Interviewer: The target is NAC domain-containing protein 2-like isoform X1 from Macadamia integrifolia: MDRGKEVKVSIPDLPGVRFRPDDCEVLYFLKDKLLGRLELPPGLIQENIDPYIYDPMELPKGDGFKRDKKAFFFTNKKENQTTKDGFWGHTTTEHIFDHDHILGLKKELVFSWAIQNQIIKTNWVSHEYSISPAIFSDEERRSIGEKIESYVVCGIHYKFVDPYDMSDEE

The starting antibody Fv, numbered sequentially along each chain, is: VH: QVQLVQSGAEVKKPGASVKVSCKASGYTFTNADIQWVRQAPGQGLEWMGEIFPLFDDTEYTENFKDRVTMTRDTSTSTVYMELSSLRSEDTAVYYCARVIFTDDHLDYADVWGQGTLVTVSS VL: DIQMTQSPSSLSASVGDRVTITCGASENIKDDLNWYQQKPGKAPKLLIYGADNLEDGVPSRFSGSGSGTDFTLTISSLQPEDFATYYCQNTGAFPYTFGQGTKVEIK

In silico complex, binder last:
Amino acid sequence: MDRGKEVKVSIPDLPGVRFRPDDCEVLYFLKDKLLGRLELPPGLIQENIDPYIYDPMELPKGDGFKRDKKAFFFTNKKENQTTKDGFWGHTTTEHIFDHDHILGLKKELVFSWAIQNQIIKTNWVSHEYSISPAIFSDEERRSIGEKIESYVVCGIHYKFVDPYDMSDEE
Amino acid sequence: QVQLVQSGAEVKKPGASVKVSCKASGYTFTNADIQWVRQAPGQGLEWMGEIFPLFDDTEYTENFKDRVTMTRDTSTSTVYMELSSLRSEDTAVYYCARVIFTDDHLDYADVWGQGTLVTVSS
Amino acid sequence: DIQMTQSPSSLSASVGDRVTITCGASENIKDDLNWYQQKPGKAPKLLIYGADNLEDGVPSRFSGSGSGTDFTLTISSLQPEDFATYYCQNTGAFPYTFGQGTKVEIK
């Protein structure tokens, strides 16, 4: 059985080292998770927390967020991601390739406050990764089932803005 | 223009505490971290810790974690570093610096305060 | 903690010389390495961030290279104003440790 171990995966070697997977690496983590063979230190990609139901300031982000300024979650794709005081809105989608092979999709979502009929965009960004079914064998697709299309990784971070960009509103 | 302005020099006795301020201007205070770095006379740079004002999060070097507290006041765009139980080896210039965090997750200190000399003498 | 070791600890060179300073990390920090210049009585000044990115306003004679554990700062043609101490800084893991410094003296 091909487990996809030929692809380079960036895993922190020691505690405290930054976890900065690129787009391909995130998708290979998702592939291995769906195949039941993911071997990562606990807490690098969180489970059992739906990041999209929290206002981003209230989201439990794990021990690595101070270091990485980014937190990763396994979760299920949802049509609307409404929180207590706002929502996550889809902005862009791009295809992610390993060389010339499609691996999946990367969606960008931006959190907005929804206060008293006003919508105020924030700098909170989620990158939501969906794996392409095409990278699985027929047997693997049958074994995993519907999760191939619904299970995602999201990376939540705050996009730092150049101070001069903040003054461009005029 | 981005600027970090620190409080003035301090002379302290062993066992006392010192609180150094760092007032930021020219940028959105909560969009960047502030790190603290000290330099003893004739010595190199020593990273003490970092505060992320947006979340009021801190990270300290193990050597300082029991004696240092970093806080912020977002209404005045000011960070404070308090070092307690002072000893003569804490005599140093203390710098604050703005840490830029890029979209590709690089961290670097692009603007530094002028430094604050803290002298600990009996 | 990640140990950062600079070499040499000091050097003397003439104006126009090519100067190379190395920084070794005790662990793989990818490209999370910054270079600073410090003159006596002054705050450090950023030169290079992320191993090889030149900060705006820094002369192009400064360059950085390397990744993983081995990093280099190069001054292609030393100028009198480059008389300073140079520090590397790890940003691959907390604490963000500095190298011990390299003092560059003009002959």

Designer: All structures and effects on binding here come from computation rather than measurement.

Interviewer: The first candidate is heavy D107→L, in CDR-H3, where the aspartate only grazes target R18. What happens?

Designer: It is predicted to stabilize the complex strongly and becomes the working design. Leucine rests against R18. Elsewhere, heavy E59 gains a salt bridge to target R67, while heavy E50 loses one to target K69. Arginine has a hydrocarbon stretch below its charged tip, and covering it may be worth more here than offering an opposite charge.

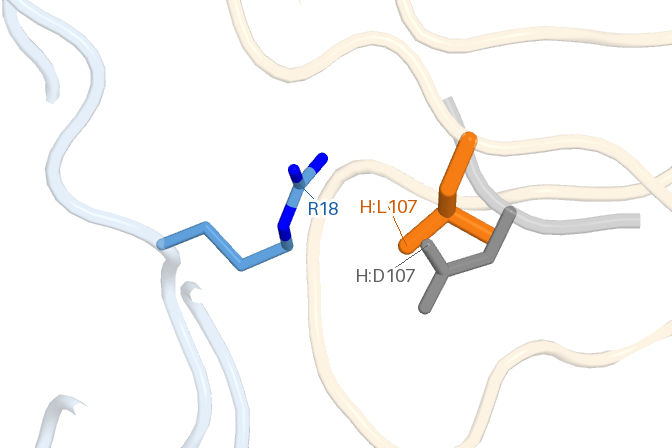
Heavy D107→L beside target R18, with the old side chain gray, the new one orange and the target blue. Dashes in these pictures mark polar contacts in a single prediction; only those that persist from model to model count as bonds in the text.

Interviewer: Next is heavy L107→H + light D31→S + light G92→L. The leucine lies against target R18, D31 in CDR-L1 forms a salt bridge with target R20, and G92 in CDR-L3 hydrogen-bonds to R18, backbone to backbone.

Designer: The prediction is a severely destabilized complex, so the working design stands. The antibody has no reliable placement, leaving no new contacts to interpret. Losing a nonpolar contact, removing a charge or crowding the glycine site could each contribute.

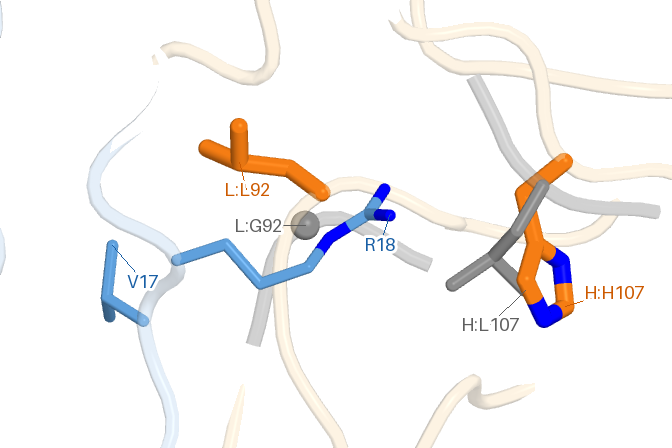
Light G92→L and heavy L107→H, with target V17 and R18.

Interviewer: What about light K30→R + light A93→S? K30 in CDR-L1 sits near the like charge of target R20, and A93 in CDR-L3 touches target V17.

Designer: Predicted stability is about the same, and neither mutation is kept. The arginine forms a salt bridge with target E25 and a hydrogen bond to the R20 backbone, though the like charges stay close. The serine still touches V17 and hydrogen-bonds to the backbone of target G16 and V17. These polar bonds may merely replace bonds to water.

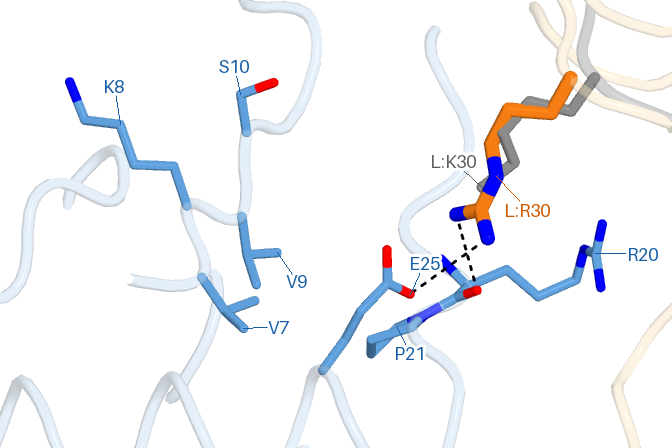
Light K30→R, with target residues including R20, P21 and E25.

Interviewer: Take heavy A32→I + light D56→W + light Y96→A. A32 in CDR-H1 meets target F160, D56 in CDR-L2 meets target Y164, and Y96 in CDR-L3 leans on target R18.

Designer: Together they are predicted to destabilize the complex greatly and are dropped. Isoleucine still reaches F160, but neither tryptophan nor alanine holds a lasting contact. The antibody shifts, and heavy L54 and F55 lose target M57 and F65, respectively. Removing the ring beside R18 is one plausible cost, although either bulkier replacement could also disturb the fit.

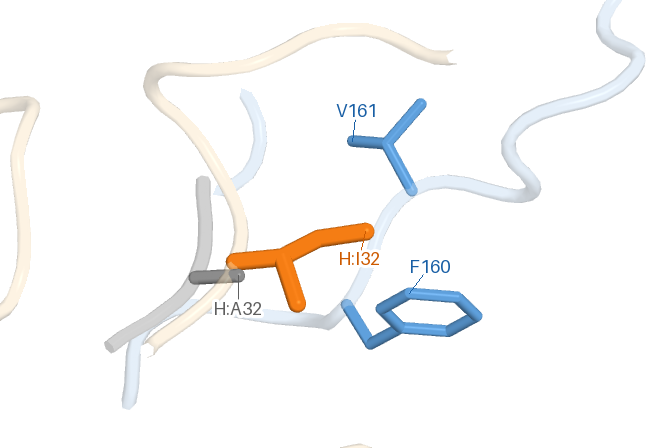
Heavy A32→I, with target F160 and V161.

Interviewer: How does heavy D57→G + light K30→R fare? D57 in CDR-H2 lies against target K66, and K30 is still near target R20.

Designer: This pair is predicted to stabilize the complex, and both mutations enter the working design. Glycine only brushes K66, while arginine again pairs with target E25. The pose moves, bringing heavy Y27 to target P163, heavy F52 to target R67 and heavy L54 to target F160, at the expense of hydrogen bonds from heavy N31. A more flexible CDR-H2 may allow this resettling, but neither mutation is tested alone.

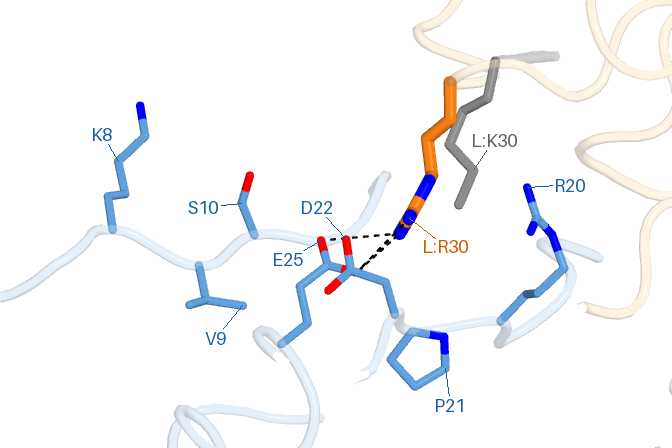
Light K30→R, with target residues including R20, D22 and E25.

Interviewer: Now heavy H105→G, in CDR-H3. The histidine touches target R20, K69, K70 and H157 and makes a backbone hydrogen bond with target R18.

Designer: The complex is predicted to be about as stable as before, so histidine stays. Glycine preserves only the hydrogen bond. That suggests the backbone does the useful work, and the ring adds little overall in these positively charged surroundings.

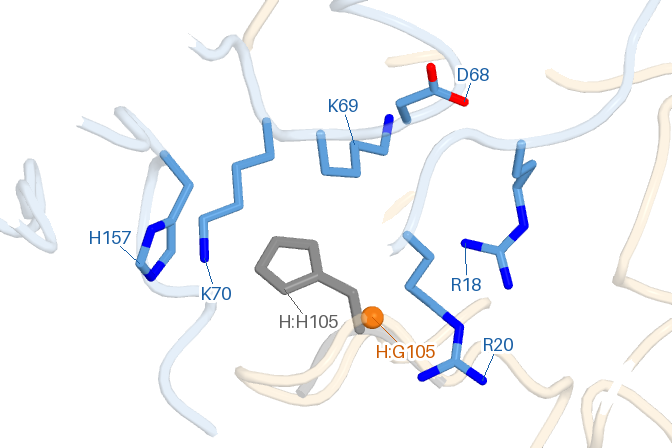
Heavy H105→G, with target R18, R20, D68, K69, K70 and H157.

Interviewer: And heavy I100→G? That CDR-H3 isoleucine has no persistent contact with the target.

Designer: It is predicted to destabilize the complex and is set aside. Glycine just skims target F160. Some contacts appear elsewhere, but heavy F52 loses target R67, heavy L54 loses F160, and heavy F55 loses its backbone hydrogen bond to target K66. Isoleucine may support the loop arrangement in this pose without touching the target itself.

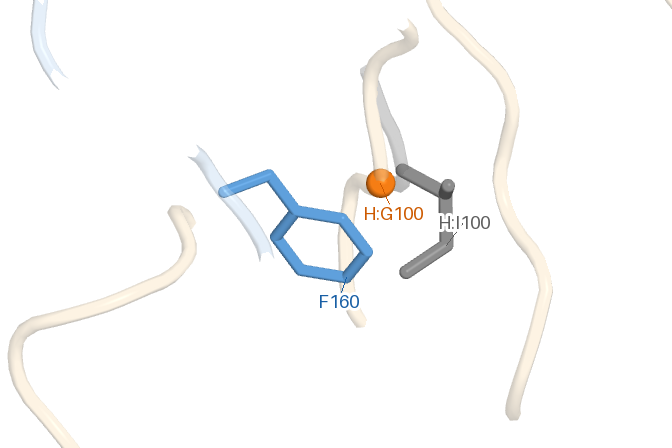
Heavy I100→G, with target F160.

Interviewer: Consider heavy D56→E + heavy F101→Y. D56 in CDR-H2 has a backbone hydrogen bond with target K66, and F101 in CDR-H3 rests on target K69.

Designer: Here the prediction is a less stable complex, and the working design is unchanged. Tyrosine keeps K69 and adds a hydrogen bond to the backbone of target D68. Glutamate makes no consistent contact, however, and heavy F52 leaves target K66 and R67. A disturbed CDR-H2 may outweigh the new bond, though the tyrosine could share responsibility.

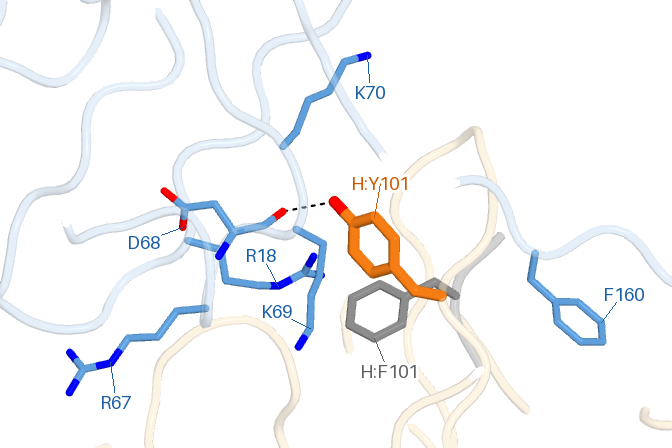
Heavy F101→Y, with target residues including D68, K69 and F160.

Interviewer: What does heavy V99→I do? This CDR-H3 valine makes no regular target contact.

Designer: Predicted stability hardly moves, and valine remains. Isoleucine also stays clear of the target, although heavy V2 picks up target Y164. The site seems to tolerate an extra carbon without benefiting from it.

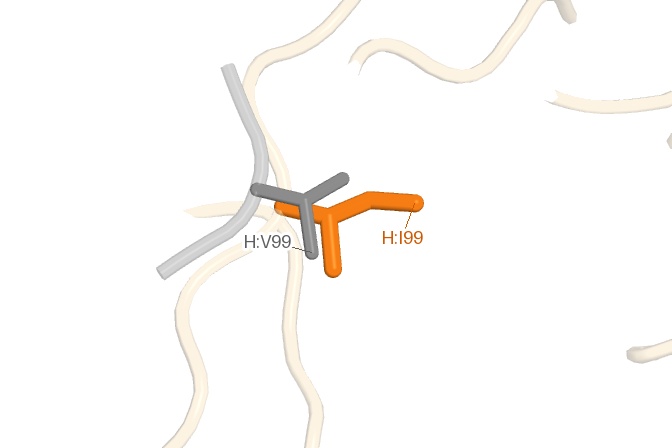
Heavy V99→I, with no target residue near enough to be drawn.

Interviewer: Then there is heavy L54→P + heavy F55→L + light R30→K. In CDR-H2, L54 touches target Y158 and F160, while F55 sits among target F65, K66, K69, W124 and Y158, with a backbone hydrogen bond to K66. R30 pairs with target E25, near target R20.

Designer: This candidate is predicted to destabilize the complex sharply and goes no further. Proline has no stable contact, leucine retains only W124, and lysine scarcely reaches R20 or E25. Most of the lost contacts belong to the CDR-H2 tip, so I suspect that this aromatic patch needs large hydrophobic partners. Proline may also distort the turn, but the effects cannot be separated.

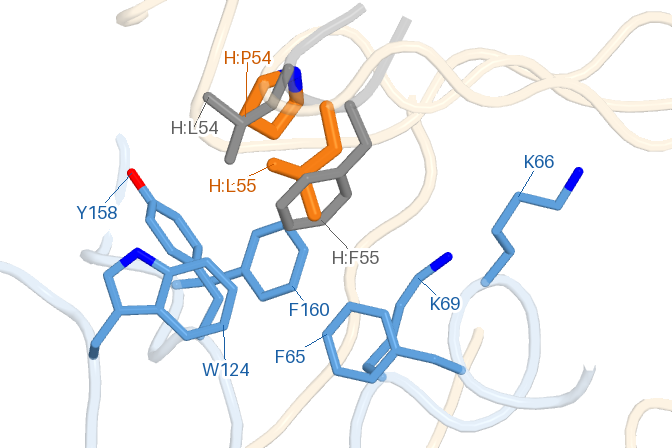
Heavy F55→L and heavy L54→P, with target F65, K66, K69, W124, Y158 and F160.

Interviewer: How about light N28→L + light D32→E, both in CDR-L1? N28 touches target P12, and D32 forms salt bridges with target R18 and R20.

Designer: A large loss of stability is predicted, and both are discarded. The complex has no dependable pose to inspect. Glutamate keeps the charge, but its extra length could spoil a close fit between two arginines. The leucine could also be responsible.

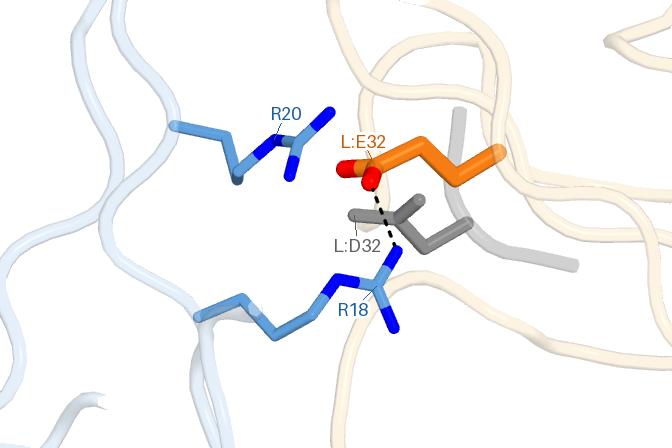
Light D32→E, with target R18 and R20.

Interviewer: What comes of heavy G57→D + heavy I100→G + heavy H105→G? G57 brushes target K66 and I100 has no lasting contact. H105 touches target R20, K69, K70 and H157, with its backbone bonded to target R18.

Designer: The combination is predicted to stabilize the complex and becomes the working design. The restored aspartate lies against K66 and now forms a salt bridge with it, G100 skims target F160, and G105 keeps the R18 bond. The pose shifts: heavy A32 and R98 gain F160 and heavy F101 gains target Y158, while heavy L54 gives up F160.

Alone, I100→G is predicted to destabilize and H105→G to change little, so context matters. Two glycines may let CDR-H3 settle differently while D57 holds K66, but no single mutation earns the credit.

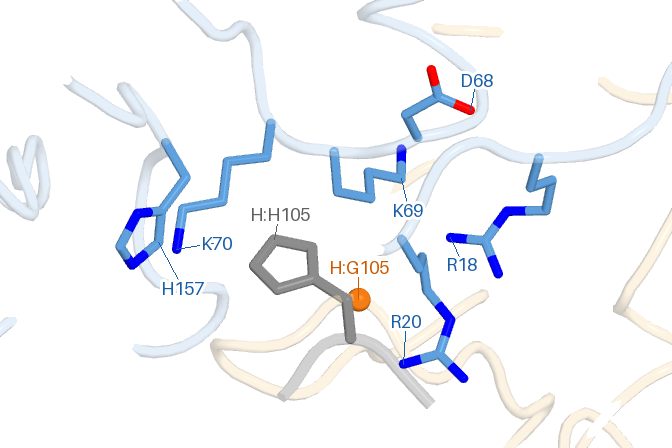
Heavy H105→G, with target R18, R20, D68, K69, K70 and H157.

Interviewer: Suppose we take heavy F52→M + heavy G105→H + heavy L107→D. F52 in CDR-H2 contacts target K66, G105 has its backbone bond to target R18, and L107 lies against R18 and target K69.

Designer: That is predicted to destabilize the complex substantially, so none carries forward. Methionine touches K69 instead, and histidine holds no contact, losing the R18 bond. Aspartate forms salt bridges with both R18 and K69, while heavy E59 loses its bridge to target R67. The result fits the earlier preference for leucine at heavy 107, perhaps because burying a charge is costly, though the other mutations may contribute.

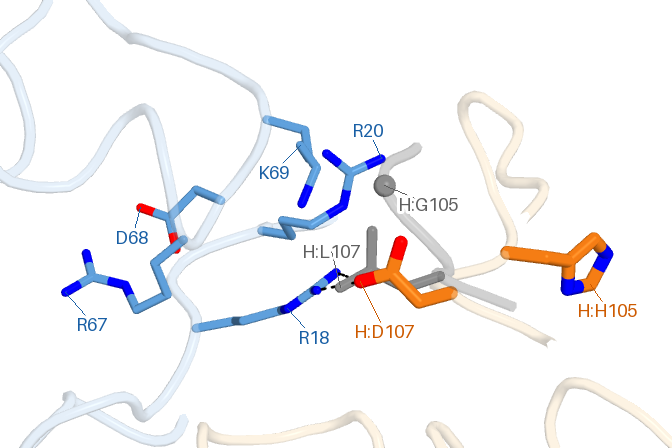
Heavy L107→D and heavy G105→H, with target R18, R20, R67, D68 and K69.

Interviewer: And heavy F52→Y + heavy D57→N + heavy E59→D, all in CDR-H2? F52 touches target K66, D57 forms a salt bridge with it, and E59 forms one with target R67.

Designer: Predicted stability is essentially unchanged, and the working design stays. Tyrosine only grazes K66 and target K69, asparagine hydrogen-bonds to K66, and D59 bridges both K66 and R67. The aspartate may make up for the charge lost at heavy 57.

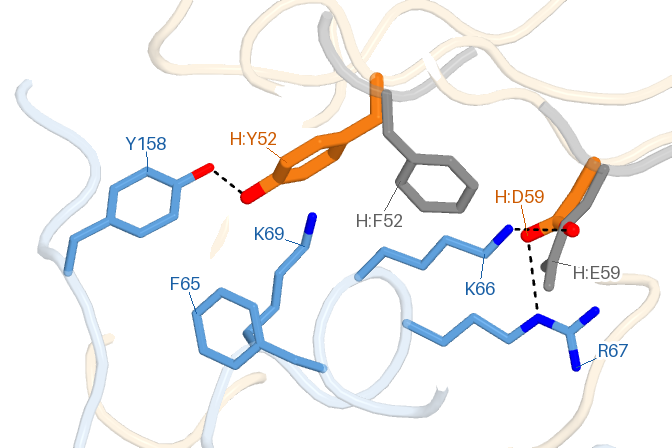
Heavy E59→D and heavy F52→Y, with target F65, K66, R67, K69 and Y158.

Interviewer: Which design comes out best overall?

Designer: The one with heavy I100→G + heavy H105→G + heavy D107→L + light K30→R, which is predicted to form a far more stable complex than the starting antibody: VH: QVQLVQSGAEVKKPGASVKVSCKASGYTFTNADIQWVRQAPGQGLEWMGEIFPLFDDTEYTENFKDRVTMTRDTSTSTVYMELSSLRSEDTAVYYCARVGFTDDGLLYADVWGQGTLVTVSS VL: DIQMTQSPSSLSASVGDRVTITCGASENIRDDLNWYQQKPGKAPKLLIYGADNLEDGVPSRFSGSGSGTDFTLTISSLQPEDFATYYCQNTGAFPYTFGQGTKVEIK

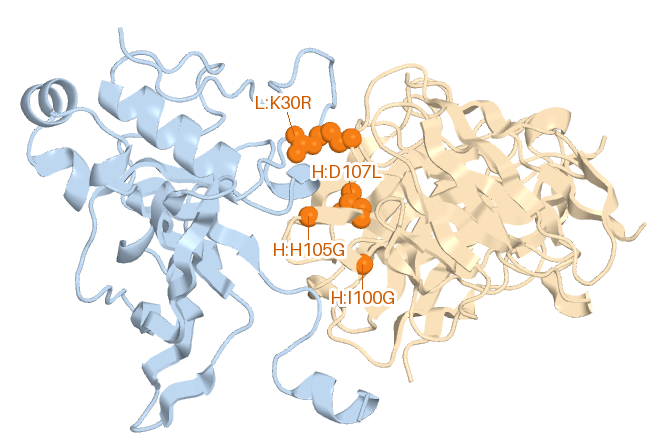
The whole final complex, with the target pale blue, the antibody pale orange and side chains that differ from the start as orange spheres.

Interviewer: So what does this target want from a binder?

Designer: The predictions favor both charge pairing and nonpolar cover around target R18 and R20. Light D31 and D32 supply the charges, heavy L107 and light Y96 flank R18, and backbone hydrogen bonds come from light T91 and G92 and heavy D104 and G105. Leucine at heavy 107 has the clearest support, since it improves predicted stability on its own.

Target K66, R67 and K69 suit acidic partners at heavy 57, 59 and 33, with some room to rearrange the charges. Target M57, F65, Y158 and F160 suit hydrophobic side chains such as heavy L54, F55 and F101. Light R30 reaches target E25, though its separate benefit is uncertain, and glycine at heavy 100 is favored only alongside heavy D57 and G105.

The predictions argue against a charge at heavy 107 and, on evidence from combined mutations, against shrinking the CDR-H2 tip, removing the light Y96 ring or altering light D31, D32 and G92. Extra hydrogen bonds and salt bridges do not by themselves promise a more stable complex.